# Reading a nanobody interface, substitution by substitution

The target is a GST C-terminal domain-containing protein from Cyanobacteriota, possibly just one domain of it.

Target sequence: MSGVYEILAKIKAKPGMYLGRPSVSDLFMFLVGYECSRSELGIENTEEEEDFYGEFQPWLQKNLGIKTVSSWSKMIMLYCHDEKAGFEKFFSLLDEFKQRNQDLIGNEVNNTSEAVSIGLKH

The site is mostly helical, with adjoining loops, and mixes hydrophobic side chains with many acidic ones. The binder is a 116-residue nanobody.

Starting design: QLQLVESGGGLVQAGGSMRLSCAASGTLVTYAVGWHRQAPGKQRELVAKIDGKRTDYDDSVKGRFTISRDNTKNTVYLQMNSLKVEDTAVYYCAARLPLLADYEYWGQGTQVTVSS

Co-folded model of the target and the binder:
């Protein structure tokens, strides 16, 4: 399905092409622009986009024990020495985020589905 | 420029119900929309939020207030039940892109007064 996770995968693979450099702060602003463009065009968010946009920030605050209301890009930079490290950390955290509910459900289903999913991603 | 107009406020007795509407001049499909309120002498506070299909409520109104959205009418509603005198405030709707922390577009507000 097309959407925010597809564009994030493209940016992860070629950050120079999309952002000019691997940067979590520039990534955040790119995604704000992406949201703005879709809003201007009247494109409804997918369920995955609603989940990411609405839940990643609160999940990150809880996962890191942070009480400030800074954007997730600024929160990630609190733990990283430069923008490239922040960029890499974002994608690591995104993988954890995407797995957060799957661990509860996946303990009963993962033995079969995970093997197929790994094969299909390659 | 998205414009928001609230309606449905007024005077109601404690224990009563009221429904607020927030009509938008354009589509709300990509926006998170929040109902906020400001009582006299108090800070404005978020009361209820809708972001896609997800809803969230301040603890003071959980179980009494329900936020809903009709994207075909570009309208967001706040159903308020079991109203209390402390719910008396000016109610504002506001919209933001989900990634942003701050609400960008605000209505002018509608007064809700709950009498004992």

Every structure here is computed, so every binding outcome is a prediction rather than a measurement. Numbering is sequential along each chain, with no antibody scheme. Each trial is compared with the working design, meaning the best so far.

## Trial 1: L99F

Does the L99F variant gain or lose affinity for the target?

Result: It loses predicted affinity. In the binder's CDR3, Leu99 nestles among target Phe28, Leu31, Val32, Glu35, Tyr53 and Trp72, and its backbone hydrogen-bonds to Glu35. Phenylalanine yields no reliable pose, perhaps because its rigid ring fits this pocket poorly.

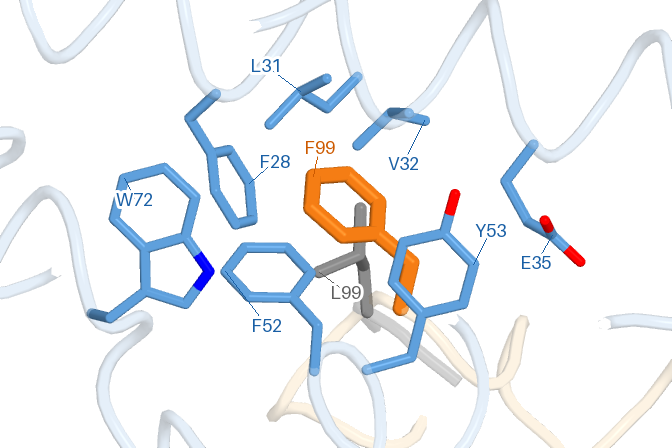
L99F beside target Phe28, Val32, Tyr53 and Trp72, with the old side chain gray, the new one orange and target residues blue. Throughout, dashed lines are the polar contacts of just the one model drawn; the text counts only contacts that most of the models share.

## Trial 2: G52A, R54Q, L99V

Would G52A, R54Q and L99V together be worth keeping?

Result: No, predicted binding declines. Beforehand, CDR2's Gly52 grazes target Glu50, and Arg54 forms a salt bridge with target Glu55. Glutamine removes that positive charge, while valine shortens the side chain in the pocket. The variant cannot be placed confidently, and no single substitution can take the blame.

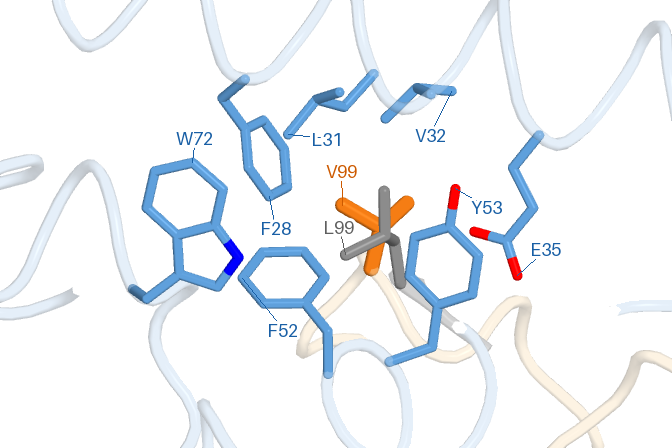
L99V with target Phe28, Leu31, Val32 and Trp72.

## Trial 3: L99T

Is L99T a neutral change as far as binding goes?

Result: No, it is predicted to be detrimental. Threonine is shorter and more polar than leucine, so it probably cannot replace the hydrophobic contacts, though no dependable pose shows this. The starting sequence remains the working design.

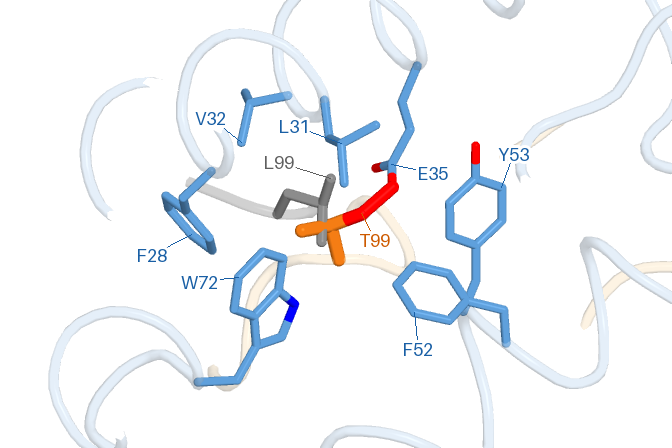
L99T with target Phe28, Glu35, Tyr53 and Trp72.

## Trial 4: T30N

Does T30N leave the binder's affinity where it is?

Result: No, predicted affinity increases. In CDR1, Thr30 touches and hydrogen-bonds to target Ser39. Asn30 instead lies against target Glu44 and Asn45, with hydrogen bonds to the backbones of Ile43 and Asn45 and another to Asn45. An amide both donates and accepts hydrogen bonds, which plausibly suits this loop. Binder Arg54 also gains a hydrogen bond to the backbone of target Glu50. T30N enters the working design.

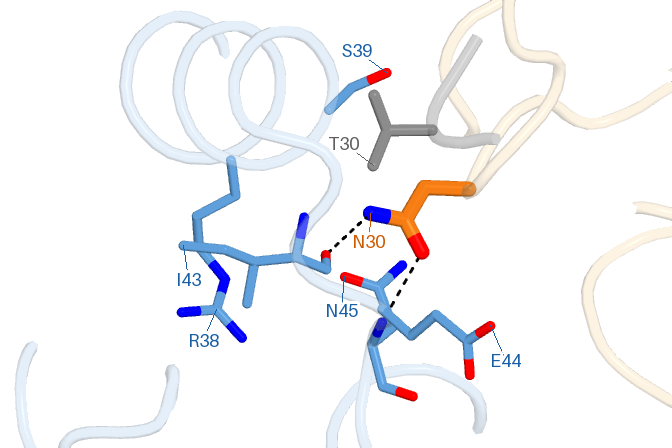
T30N with target Ser39, Ile43, Glu44 and Asn45.

## Trial 5: V29I

How would you categorise V29I: affinity-enhancing, affinity-reducing or affinity-neutral?

Result: Affinity-neutral, by prediction. Both side chains rest against target Glu44, and Val29's backbone hydrogen bond to target Ser39 disappears. The extra carbon apparently brings this CDR1 position no net benefit, and the substitution is set aside.

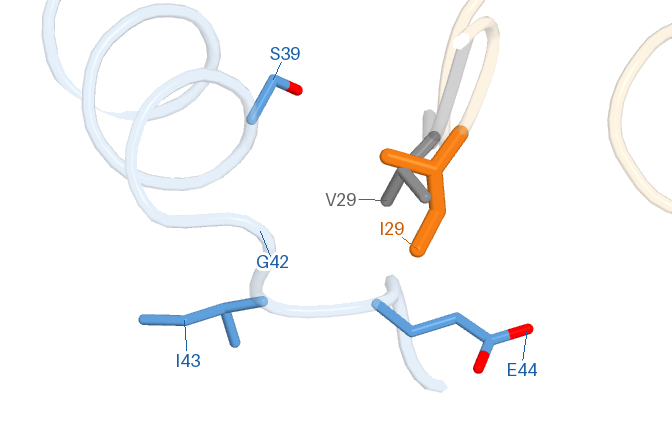
V29I with target Ser39, Gly42, Ile43 and Glu44.

## Trial 6: D56V

Does the D56V variant gain or lose affinity?

Result: Neither; predicted affinity is about the same. Removing a negative charge might seem useful against an acidic site, but neither residue at this CDR2 position keeps contact with the target. Asp56 stays.

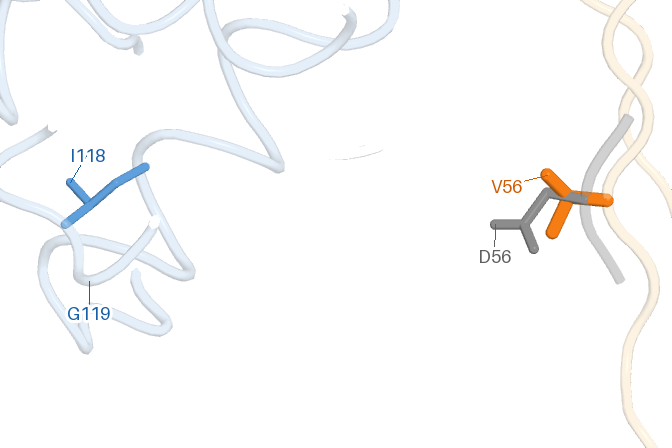
D56V with target Ile118 and Gly119.

## Trial 7: V29I, A32V, A101I

If V29I, A32V and A101I were adopted, would they be worth keeping?

Result: Yes, predicted binding improves. In CDR3, Ala101 only brushes target Val69, whereas Ile101 lies against target Gln57 and Ser70. In CDR1, position 29 again keeps target Glu44 and loses its bond to Ser39, while position 32 has no lasting contact either way. Since V29I alone is neutral, added packing at 101 is a reasonable explanation, but it is not isolated. All three carry forward.

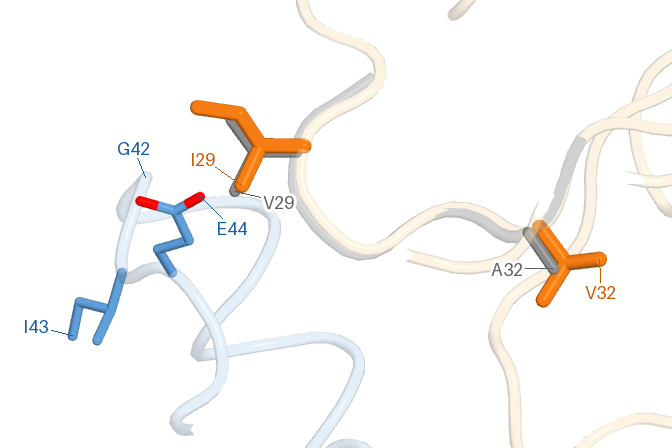
V29I and A32V with target Gly42, Ile43 and Glu44.

## Trial 8: T55I

Is T55I a neutral change for binding?

Result: Yes, it is predicted to be neutral. Neither threonine nor isoleucine at this CDR2 position steadily meets the target, so the added hydrophobic surface presumably goes unused. The working design keeps Thr55.

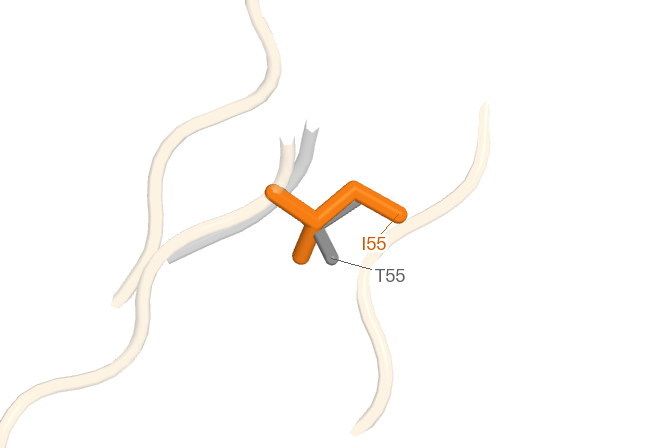
T55I, with no target residue near enough to draw.

## Trial 9: L28G

Does L28G leave affinity unchanged?

Result: No, modelled affinity rises. Leu28 in CDR1 has no stable target contact, and Gly28 only skims target Ser39 and Glu40. The gains appear next door: binder Thr27 hydrogen-bonds to target Glu40, while Ile29 adds a backbone-to-backbone hydrogen bond with target Ser39 and contact with Ile43. Glycine's flexibility may let the loop settle closer. Although binder Pro98 loses contact with target Glu35, L28G joins the working design.

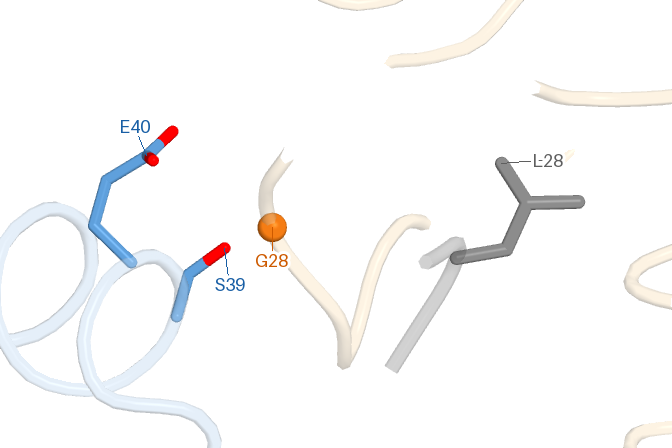
L28G with target Ser39 and Glu40, the old binder laid onto the new pose.

## Trial 10: G28Y, N30P, L97I

Is the combination of G28Y, N30P and L97I affinity-enhancing, affinity-reducing or affinity-neutral?

Result: Strongly affinity-reducing, by prediction. No trustworthy pose emerges, so we can only reason from the old contacts. Tyrosine removes glycine's flexibility, proline lacks the amide that bonds to target Ile43 and Asn45, and isoleucine reshapes the CDR3 side chain touching target Glu35 and Cys36. Any could contribute, and none is kept.

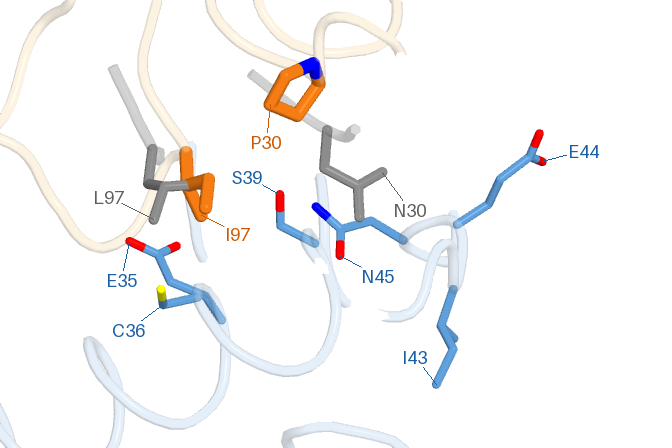
N30P and L97I laid onto the earlier design's pose, with target Glu35, Cys36, Ile43 and Asn45.

## Trial 11: G28I

Does the G28I variant gain or lose affinity for the target?

Result: It loses predicted affinity. Ile28 gives up glycine's light touch on target Ser39 and Glu40 and finds no steady partner. Binder Thr27 loses its bond to Glu40, and binder Ile29 loses its backbone-to-backbone bond with Ser39 and its contact with target Ile43, while Pro98 regains target Glu35. This reverses the changes seen with L28G, suggesting that a bulky residue here hinders the loop's approach. Gly28 stays.

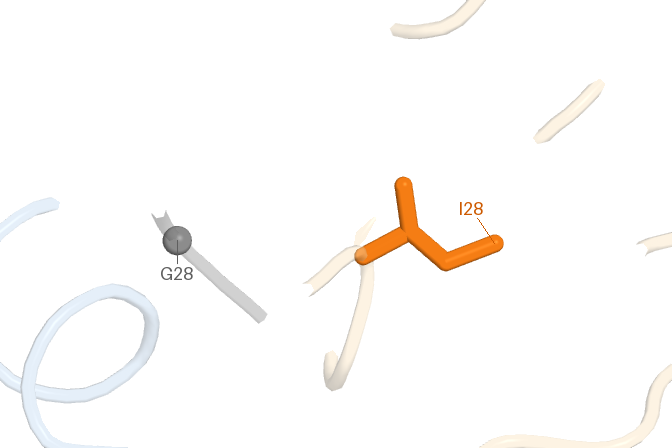
G28I, the old binder laid onto the new pose, with no target residue near enough to draw.

## Trial 12: N30F

Would N30F be worth keeping for binding purposes?

Result: No, predicted binding declines steeply. Phe30 lies against target Gly42, Ile43 and Glu44 but cannot make asparagine's hydrogen bonds. Its neighbour Ile29 also loses packing against target Ser39, Ile43 and Glu44, though Pro98 regains target Glu35. Hydrophobic bulk seems a poor trade for polar bonds here, and Asn30 remains.

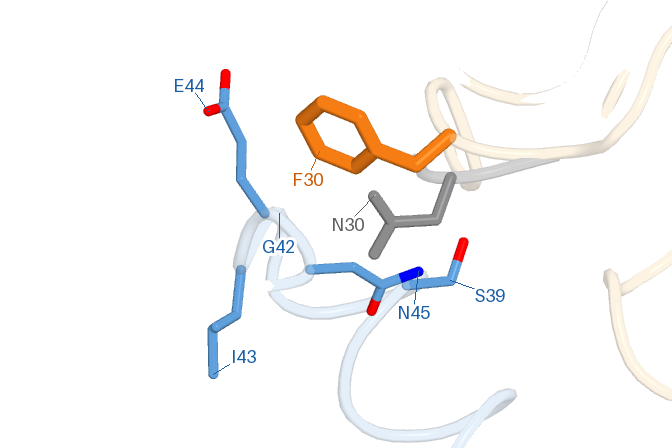
N30F with target Gly42, Ile43, Glu44 and Asn45.

## Trial 13: I29S, L99Y, I101F

Taken together, are I29S, L99Y and I101F neutral?

Result: No, they are predicted to be highly detrimental. Serine offers less surface than Ile29 spreads over target Ser39 and Gly42 to Glu44. Aromatic rings replace both Leu99 in the pocket and Ile101 beside target Val69. The L99F result makes tyrosine a suspect, but the pose is uncertain and the effects cannot be separated. The working design stands.

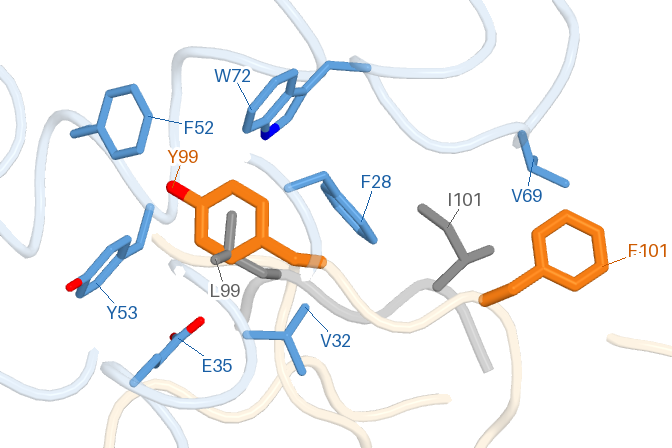
L99Y and I101F with target Phe28, Tyr53, Val69 and Trp72.

## Trial 14: R54A, L97F, I101L

Do R54A, L97F and I101L leave affinity intact?

Result: No, computed affinity drops. Phe97 keeps target Glu35 and Cys36 and adds Ser39, while Leu101 keeps target Val69 and adds Gln57 and Ser70. Ala54, however, forfeits arginine's salt bridges to target Asp51 and Glu55. Lost charge pairing may outweigh the wider packing, although no variant tests R54A alone. None carries forward.

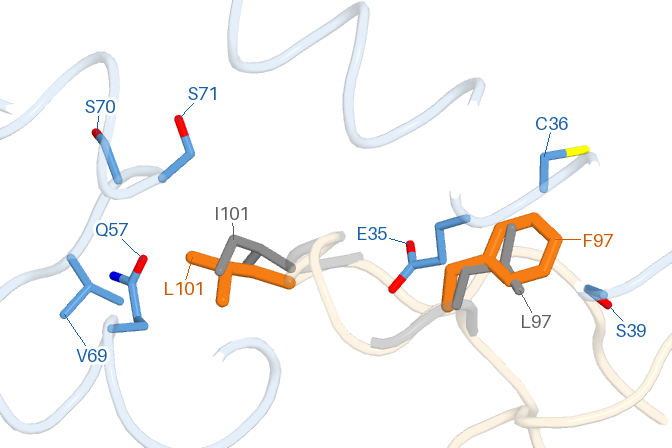
I101L and L97F with target Glu35, Cys36, Ser39, Gln57, Val69 and Ser70.

## Trial 15: D51L

Where does D51L belong: affinity-enhancing, affinity-reducing or affinity-neutral?

Result: Affinity-neutral in the prediction. The binder's Asp51, in CDR2, scarcely reaches target Gly54, whereas Leu51 rests on target Tyr53. The contacts do not explain why this brings no gain. The binder keeps Asp51.

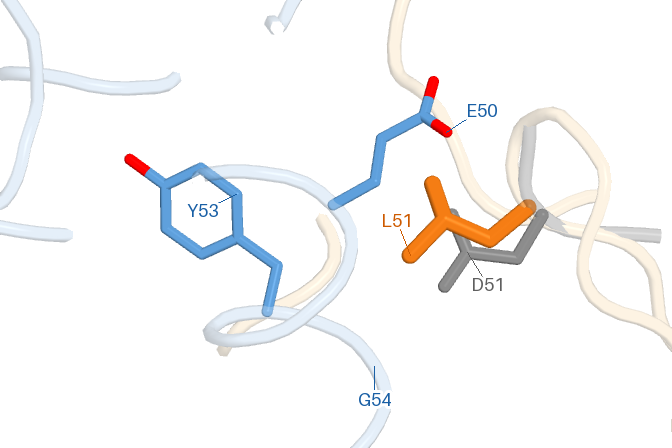
D51L with target Glu50, Tyr53 and Gly54.

## Trial 16: N30Q

Does the N30Q variant gain or lose affinity?

Result: It loses a great deal of predicted affinity. Gln30 still touches target Glu44 and Asn45 and bonds to the Ile43 backbone, but the hydrogen bonds to Asn45 vanish. Binder Ile29 loses its bonds and packing with target Ser39, while Pro98 regains target Glu35. One extra methylene apparently misplaces the amide and disturbs the loop. Asn30 stays.

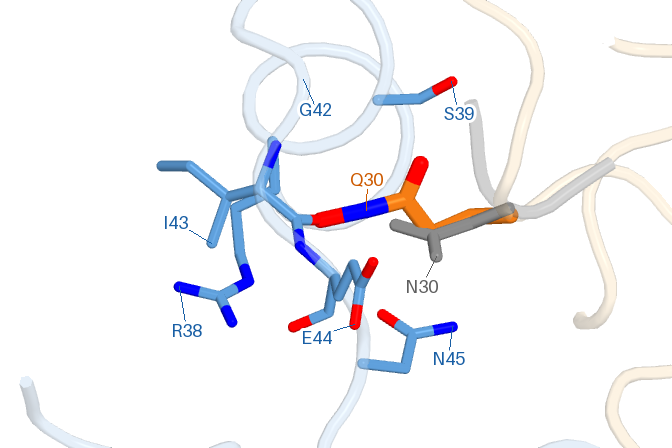
N30Q with target Ser39, Ile43, Glu44 and Asn45.

## The final design

The best design carries L28G, V29I, T30N, A32V and A101I. Its predicted binding is far better than that of the start, and its interface is modelled with confidence.

Final sequence: QLQLVESGGGLVQAGGSMRLSCAASGTGINYVVGWHRQAPGKQRELVAKIDGKRTDYDDSVKGRFTISRDNTKNTVYLQMNSLKVEDTAVYYCAARLPLLIDYEYWGQGTQVTVSS

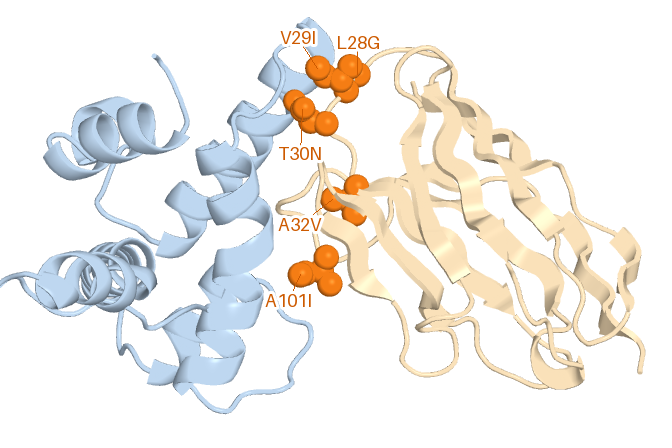
The whole final complex, with the target pale blue, the binder pale orange and side chains that differ from the start as orange spheres.

## What this target wants from a binder

In CDR3, the predictions favor leucine at 99, in the pocket lined by target Phe28, Leu31, Val32, Tyr53 and Trp72. Phenylalanine and threonine each fare worse, as do combinations containing valine or tyrosine. Binder Leu97, Pro98, Leu100 and Ile101 supply the surrounding nonpolar contacts, though their individual worth is untested.

In CDR1, they favor a close fit to the target from Ser39 to Asn45. That means glycine at 28, which appears to let Thr27 and Ile29 engage, an aliphatic side chain at 29, and asparagine at 30 for its hydrogen bonds. Avoid bulk at 28 and longer or aromatic side chains at 30.

In CDR2, the predictions tentatively favor keeping Arg54 opposite target Asp51 and Glu55, since both combinations that remove it fare worse. Hydrophobic substitutions at binder positions 51, 55 and 56 bring no predicted gain.